# Designing a nanobody against a ClpX-type ZB domain-containing protein

The nanobody covers a mixed surface on its target, a ClpX-type ZB domain-containing protein from Bacilli: helices bearing aromatic and aliphatic side chains, bordered by more polar loops. At the start, CDR3 lies against the helices, with CDR1 and CDR2 touching the edges. All structures here are modeled, so every effect on binding is a prediction rather than a measurement.

Target sequence: MNNELAGLYECFNKDGIALFTDKLIEFINKYEYVFSKFVFKDTLEAIKKFDSIDFYLGTSEDNLEAMVFHYSGQMKKATEEEICYNVIHLIWDIATFMTQEVCPSCQDENLKIASSIDGTKIYKTCDNCLITILNNEFIDRPQEMISATKEQVNKIV

Starting nanobody: QVQLVETGGGLVQAGGSLRLSCATSGFPFSLNHMGWYRQAPGKERELVASISDGGYTNYADSVKGRFTISRDNAKNTISLEMNSLKPDDTAVYYCNIIPYGFGMKQNWGQGTQVTVSS

A model of the two together, with the target as the first chain:
């Protein structure tokens, strides 16, 4: 598990962001039993079905290459929990579209576009201060969100 | 496995101060947002202070200006400095990871009791 993940991260530059993302999804599917200990069931089932072609990738990360390379060393000795956290947050950071709209709360980070698990609700959310907006109203942050697809993003922006 | 141990609670007079501490292990602390929650009897658990992985802080309106959250990434700890305490601050205080992005399961510690007498 550890050395397999570190190998995936070390190949980021050769593979490129789309193939790397798809390989991470394959890794999650292979080790589903481990991820199910730490990720909500409906969220995990949705992520397992991600295809990189359906998402705008890398819109929020200025230095993704250096970050992924740094993580590769850490994953060689990581616990199962540390692996799950790192992989899940990395896919969110890669696959979740960041808009040009500045967060109205912290004013330090731009809002991202997320979706409900069933695809019926589209949120704007801030990773820094965790505010969530639905239909131009602040709401309590849902426990479960997924990255919005290209199709969903195009309806809003 | 994720472990969260809250300390520093106690009985204090209104207007007094306390400092809570949270020792953590079993997760990549420096990469995670952290927060202090509280739960008073008969009420829902509420987030009172948060600190991002980059150090950005946020506070509930009821504690703003009185409470200060901080983190020490070298020691994997967060702290809550509580000043000008009020009887309404009486609760069990918990620390936790604040999930952002995809939904991750949370595990709660025992918490630490804060009691503010008038």
């Amino acid at each position: 598990m550890n050395n397999e993940l570190a190998g995936l991260y070390e190949c980021f530059n050769k593979d490129g962001i789309a193939l790397f993302t798809d390989k991470l999804i394959e890794f999650i599917n292979k080790y589903e039993y481990v991820f199910s200990k730490f990720v909500f069931k409906d969220t995990l089932e949705a992520i397992k079905k991600f295809d990189s072609i359906d998402f705008y990738l890398g819109t929020s990360e200025d230095n993704l290459e250096a970050m992924v390379f740094h993580y590769s060393g850490q994953m060689k000795k990581a616990t199962e929990e540390e692996i799950c956290y790192n992989v899940i947050h990395l896919i969110w950071d890669i696959a979740t579209f960041m808009t040009q709209e500045v967060c109205p709360s912290c004013q330090d980070e731009n809002l991202k576009i997320a979706s409900s698990i069933d695809g019926t609700k589209i949120y704007k959310t801030c990773d820094n201060c965790l505010i969530t907006i639905l239909n131009n109203e602040f709401i309590d942050r849902p426990q479960e969100m997924i990255s919005a697809t290209k199709e969903q993003v195009n309806k809003i922006v | 496995q994720v472990q969260l141990v809250e300390t520093g609670g106690g009985l204090v007079q209104a207007g007094g101060s306390l400092r809570l501490s949270c020792a953590t292990s079993g997760f990549p602390f420096s990469l995670n947002h952290m927060g202090w929650y509280r739960q008073a009897p008969g009420k829902e658990r509420e987030l009172v202070a948060s600190i991002s992985d980059g150090g950005y802080t946020n506070y509930a309106d009821s504690v703003k200006g009185r409470f200060t959250i901080s983190r020490d990434n070298a020691k994997n700890t967060i702290s809550l400095e509580m000043n000008s305490l009020k009887p309404d601050d009486t609760a069990v205080y918990y620390c936790n990871i604040i999930p952002y992005g995809f939904g991750m399961k949370q595990n709660w510690g025992q918490g630490t009791q804060v009691t503010v007498s008038s």

Residues are numbered sequentially along each chain, without an antibody numbering scheme. Each trial mutates the incumbent, the best nanobody so far, and is compared with it.

## 1. Tyr56→Arg and Gly103→Pro

In CDR2, Tyr56 rests on target Cys106 and Cys129. In CDR3, Gly103 makes a backbone hydrogen bond with target Phe40.

When these mutations are applied, predicted binding stays about level, and the incumbent remains. Arg56 forms a salt bridge with target Glu109. Pro103, lacking an amide hydrogen, loses the backbone bond but lies against target Phe40, Thr43 and Gln143. Gains and losses may cancel.

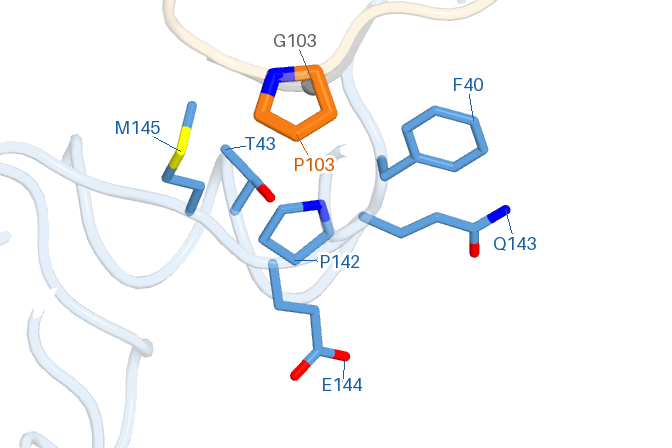
Gly103→Pro, with the old residue gray, the new one orange, and target residues including Phe40, Thr43 and Gln143 blue. These views use one predicted model apiece and draw its polar contacts as dashes; the discussion ignores those that don't recur across predictions.

## 2. Pro99→Arg and Gly103→Tyr

Pro99 of CDR3 only grazes target Leu130 and Arg141, while Gly103 has its backbone bond to target Phe40.

Introduce this pair and you get a predicted decline in binding, so neither is kept. The variant finds no reliable placement, leaving no contacts to interpret. Replacing proline and glycine, both with unusual backbone preferences, may disturb the loop's shape.

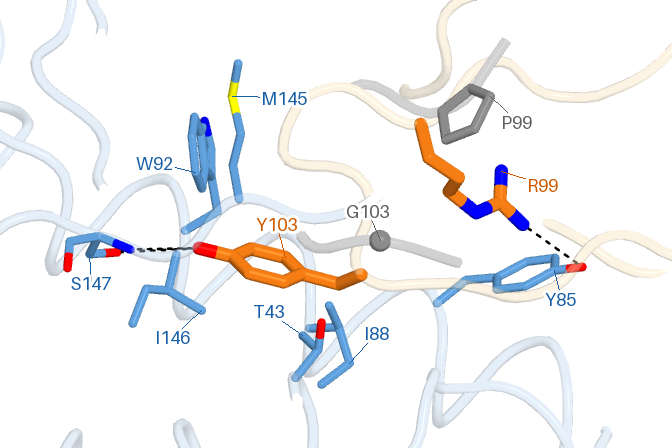
Gly103→Tyr and Pro99→Arg, with target Thr43, Tyr85, Trp92 and Met145.

## 3. Ser52→Ala and Tyr56→Phe

Both CDR2 mutations remove a hydroxyl. Ser52 hydrogen-bonds to target Asn128, and Tyr56 covers target Cys106 and Cys129.

In the models, the pair appears neutral, and the incumbent stands. Ala52 hardly reaches Asn128, while Phe56 still covers both cysteines. Neither hydroxyl seems essential, perhaps because water can replace such polar partners.

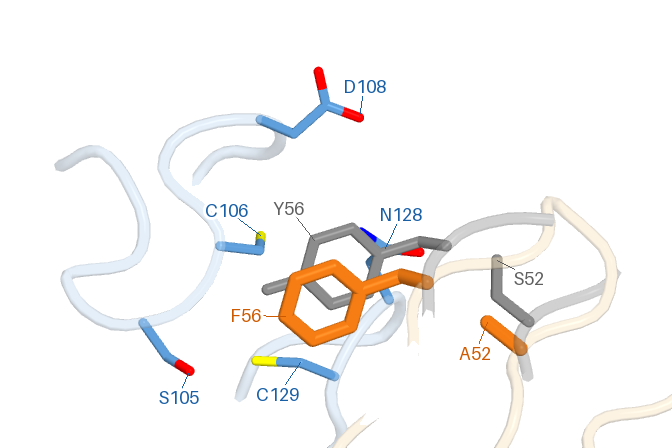
Tyr56→Phe and Ser52→Ala beside target Cys106, Asn128 and Cys129.

## 4. Phe27→Gly and Tyr100→Leu

Phe27 of CDR1 brushes target Tyr85. Tyr100 of CDR3 lies against target His89, Trp92 and Asp127 and hydrogen-bonds to Asp93.

With these mutations, binding is expected to strengthen, and the variant becomes the incumbent. Gly27 makes a backbone hydrogen bond to target Glu82. Leu100 retains only Asp127 of the old partners but adds a backbone bond to target Arg141. Shedding a poorly used ring may let CDR1 settle closer, though neither mutation is tested alone.

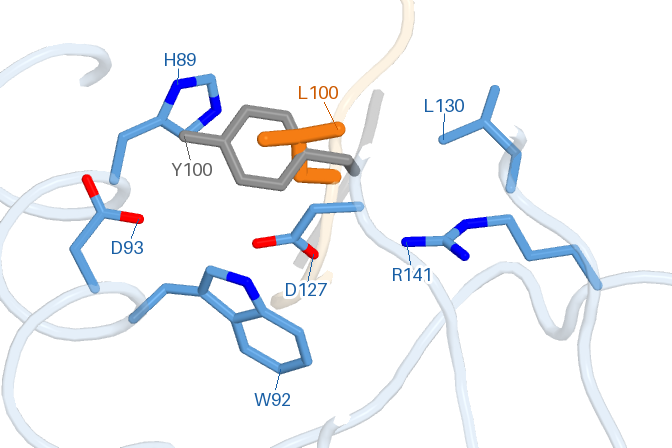
Tyr100→Leu among target His89, Trp92, Asp93, Asp127 and Arg141.

## 5. Gly27→Phe and Met104→Glu

Gly27 bonds to target Glu82. Met104 of CDR3 occupies a hydrophobic patch formed by target Phe38, Val39, Cys84, Tyr85 and Ile88.

Make these mutations and computed binding declines, so both are dropped. Phe27 loses the backbone bond. Glu104 hydrogen-bonds to target His89 but keeps only Tyr85 from the patch. A carboxylate is costly to strip of water and probably suits this site poorly, although the restored ring may share the blame.

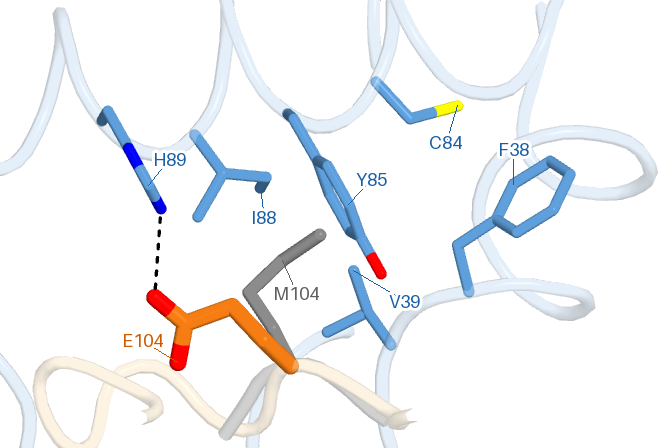
Met104→Glu near target Phe38, Val39, Tyr85, Ile88 and His89.

## 6. Leu100→Tyr, Phe102→Ile and Gly103→Pro

Leu100 touches target Asp127 and Arg141. Phe102 fills a pocket lined by target Thr43, Ile47, Phe50, Ile88, Ile91, Trp92 and Ile146. The Gly103 backbone bonds to target Phe40 and Thr43.

In the models, this trio appears to boost binding, and all three are carried forward. Tyr100 recovers target His89, Trp92 and the Asp93 hydrogen bond. The smaller Ile102 retains Ile47, Ile88 and Trp92, while Pro103 meets target Gln143 and Met145. The restored tyrosine and a stiffer loop may outweigh the emptier pocket.

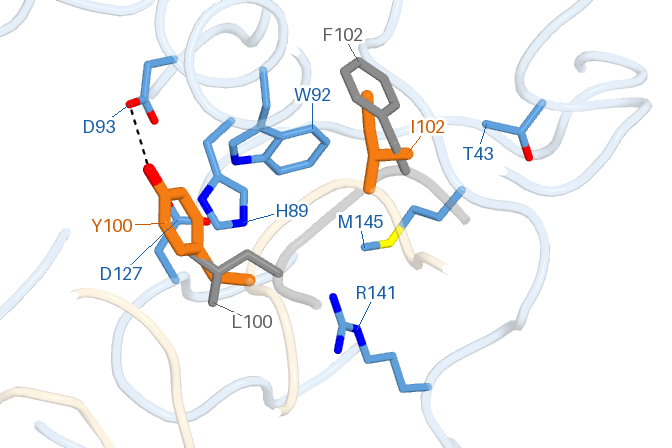
Phe102→Ile and Leu100→Tyr, with target Thr43, His89, Trp92 and Asp93.

## 7. Asn32→Leu, Tyr56→Arg and Met104→Phe

Asn32 of CDR1 hydrogen-bonds to target His89. Tyr56 bonds to target Ser105 and covers Cys106 and Cys129. Met104 contacts target Phe38, Cys84, Tyr85 and Ile88.

When these mutations are applied, binding should strengthen, giving a new incumbent. The nanobody shifts on the target. Leu32 rests on target Glu82 and Tyr85, Arg56 pairs with Glu109, and Phe104 spans Phe38, Val39, Glu81, Cys84, Tyr85 and His89. Broader nonpolar contact around Tyr85 plausibly helps, but the shift makes credit hard to assign.

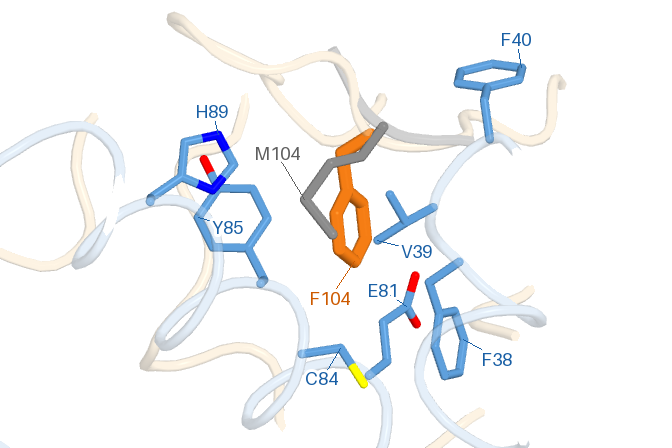
Met104→Phe against target Phe38, Val39, Cys84, Tyr85 and His89.

## 8. Ile102→Phe and Phe104→Ile

These CDR3 positions exchange side chains. Ile102 touches target Ile47, Ile88 and Trp92, while Phe104 spreads from target Phe38 to Tyr85 and His89.

Introduce the swap and predicted binding falls steeply, so the incumbent stays. Phe102 refills its pocket, but Ile104 reaches only Tyr85, and binder Ser30 and Leu31 lose their bonds to target Glu82. Short, branched isoleucine probably cannot span the patch as methionine and phenylalanine do.

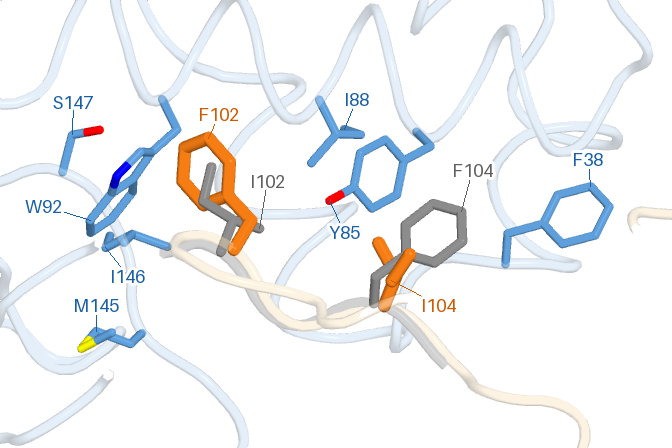
Ile102→Phe and Phe104→Ile, with target Phe38, Tyr85, Ile88 and Trp92.

## 9. Pro28→Lys and Phe104→Trp

Pro28 of CDR1 sits against target Thr79, and Phe104 covers the patch around target Phe38 and Tyr85.

In the models, this pair appears to improve binding and takes over as incumbent. Lys28 keeps the Thr79 contact, forms a salt bridge with target Glu82 and hydrogen-bonds to the backbone of target Lys77. Trp104 covers the same patch, exchanging target Glu81 for Ile88. Complementary charge and a larger ring could both contribute.

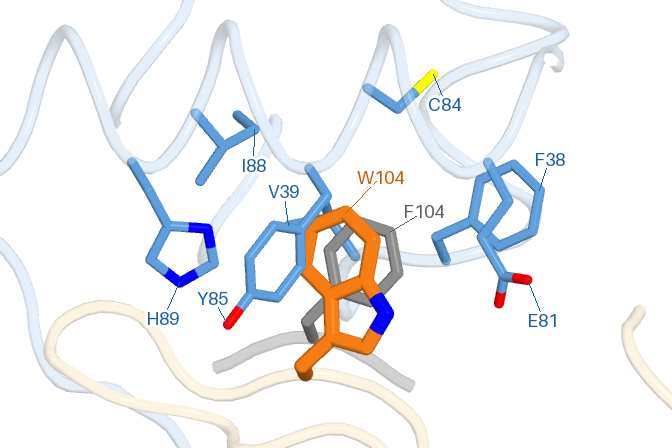
Phe104→Trp among target Phe38, Val39, Cys84, Tyr85, Ile88 and His89.

## 10. Ser30→His, Ser50→Lys and Asp53→Glu

Ser30 of CDR1 bonds through its backbone to target Glu82. In CDR2, Ser50 skims target Asn128, and Asp53 hydrogen-bonds to and rests on target Tyr71.

With these mutations, binding is expected to weaken sharply, and none is kept. His30 and Glu53 preserve the hydrogen bonds, and Lys50 adds bonds to the backbone of target Asp127 and Asn128. However, binder Leu47 and Ile98 leave target Leu130, and binder Leu31 leaves Tyr71. The longer side chains may push nonpolar surfaces apart.

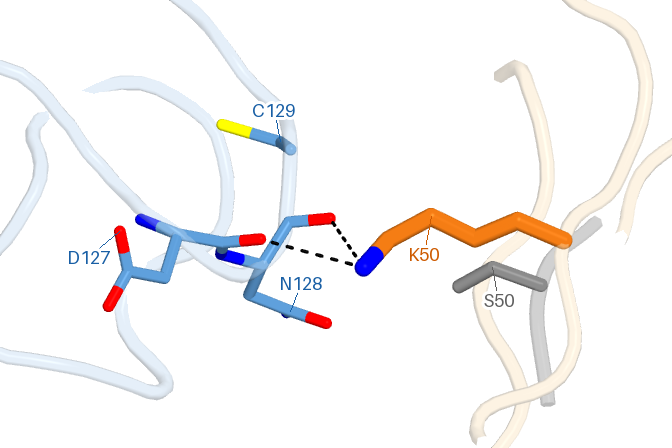
Ser50→Lys beside target Asp127, Asn128 and Cys129.

## 11. Leu32→Ser, Ile97→Leu and Gly101→Leu

Leu32 contacts target Glu82 and Tyr85. In CDR3, Ile97 touches target Glu81 and Tyr85, and the Gly101 backbone bonds to target Arg141.

Make these mutations and you get a large predicted loss, leaving the incumbent in place. No dependable binding arrangement emerges. Serine may uncover Tyr85, or leucine may crowd the space at 101, but the cause is uncertain.

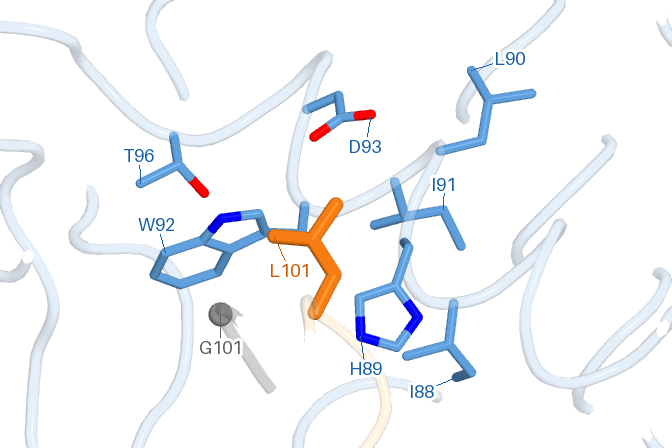
Gly101→Leu, with the variant overlaid on the earlier design's pose, near target His89, Trp92 and Asp93.

## 12. Ser30→Asn, Ile102→Val and Pro103→Leu

Ser30 bonds to target Glu82. Ile102 touches target Ile47, Ile88, Trp92 and Ile146, and Pro103 meets target Phe40, Gln143 and Met145.

In the models, the trio appears to compromise binding severely and is discarded. Asn30 keeps the backbone bond, Val102 loses Ile146, and Leu103 trades Met145 for target Glu144. Valine may underfill the pocket, but such modest contact changes do not explain so large a drop.

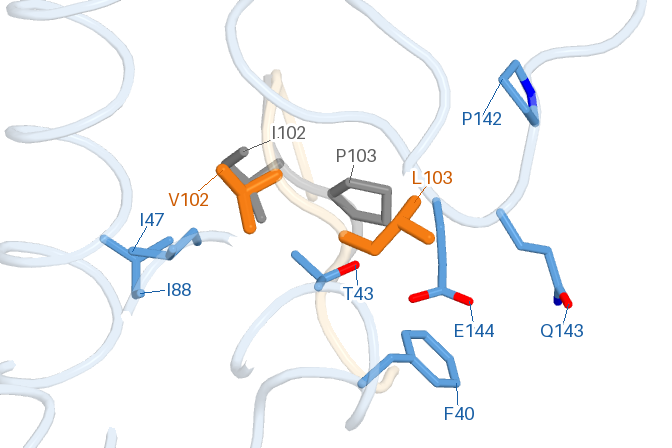
Ile102→Val and Pro103→Leu, with target Phe40, Ile47, Ile88 and Glu144.

## 13. Asp53→Val, Pro99→Glu and Gly101→Lys

Asp53 bonds to target Tyr71, and Pro99 lies on target Leu130. Both Pro99 and Gly101 make backbone bonds to target Arg141.

When these mutations are applied, binding should weaken greatly, so the incumbent holds. Val53 has no stable partner, and Glu99 makes only glancing contact. Lys101 forms salt bridges with target Asp93 and Asp127 but also approaches the like charge of target Lys112. The new bridges probably cannot repay the lost packing on Leu130, which binder Leu47 and Ile98 also leave.

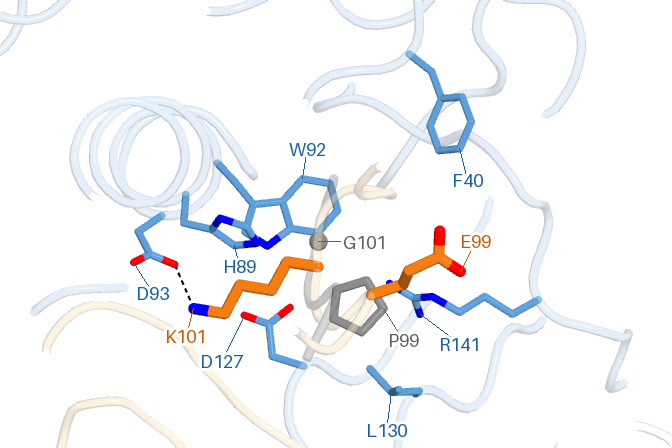
Gly101→Lys and Pro99→Glu near target Asp93, Asp127, Leu130 and Arg141.

## 14. Arg56→Asp, Ile102→Phe and Pro103→Asn

Arg56 pairs with target Glu109, Ile102 occupies the pocket by target Trp92, and Pro103 touches target Phe40, Gln143 and Met145.

Introduce these and predicted binding hardly shifts, so the incumbent remains. Asp56 has no lasting contact, Phe102 fills the pocket more fully, and Asn103 hydrogen-bonds to the Gln143 backbone. Either the salt bridge matters little or the gains offset it. The tolerance of Phe102 here points to Ile104 as the likelier problem in trial 8.

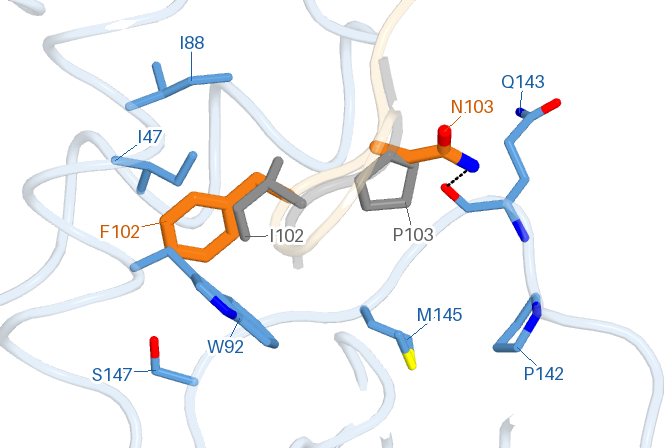
Ile102→Phe and Pro103→Asn, with target Ile47, Ile88, Trp92 and Gln143.

## 15. Asp53→Glu, Pro99→Gln and Gly101→Phe

Asp53 engages target Tyr71, Pro99 touches target Leu130, and the backbones at 99 and 101 bond to target Arg141.

In the models, these mutations appear to damage binding badly, and they are set aside. The complex has no trustworthy geometry. Every variant replacing Pro99 or Gly101 fares worse, suggesting that they shape CDR3, although neither is ever mutated alone.

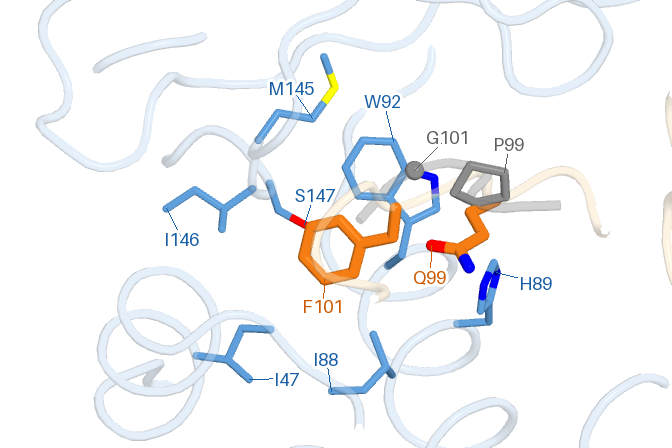
Gly101→Phe and Pro99→Gln, with target Ile88, His89, Trp92 and Met145.

## The best design and what the target asks of a binder

The best design comes from trial 9. Its interface is modeled with confidence, and it is predicted to bind far better than the start. It carries Phe27→Gly, Pro28→Lys, Asn32→Leu, Tyr56→Arg, Phe102→Ile, Gly103→Pro and Met104→Trp.

Final nanobody: QVQLVETGGGLVQAGGSLRLSCATSGGKFSLLHMGWYRQAPGKERELVASISDGGRTNYADSVKGRFTISRDNAKNTISLEMNSLKPDDTAVYYCNIIPYGIPWKQNWGQGTQVTVSS

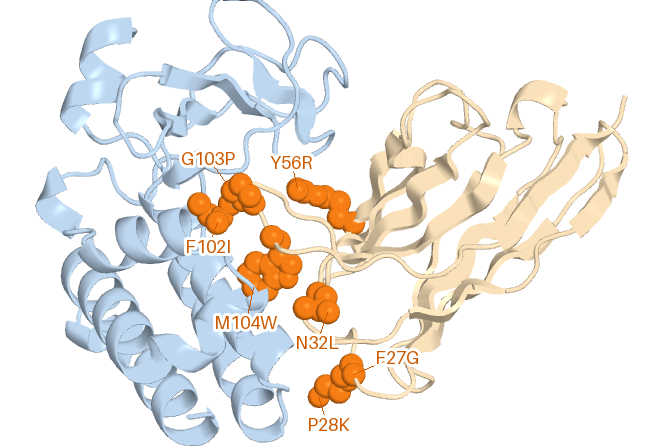
The final complex, with the target pale blue, the nanobody pale orange, and side chains that differ from the start as orange spheres.

The predictions favor an interface carried by CDR3. Binder position 104 suits a large aromatic over target Phe38, Val39 and Tyr85. Position 102 takes isoleucine or phenylalanine in the pocket by target Ile47, Ile88 and Trp92, and Tyr100 combines ring packing with a hydrogen bond to target Asp93. In CDR1, the favored designs have Gly27, Lys28 paired with target Glu82, and Leu32 against target Tyr85. Position 56 is comparatively tolerant, and 103 accommodates glycine, proline or asparagine.

Because mutations come in groups, the warnings are inferences too. The predictions argue against glutamate or isoleucine at 104, against replacing Asp53, Pro99 or Gly101, and against adding polar contacts at the expense of packing on target Leu130.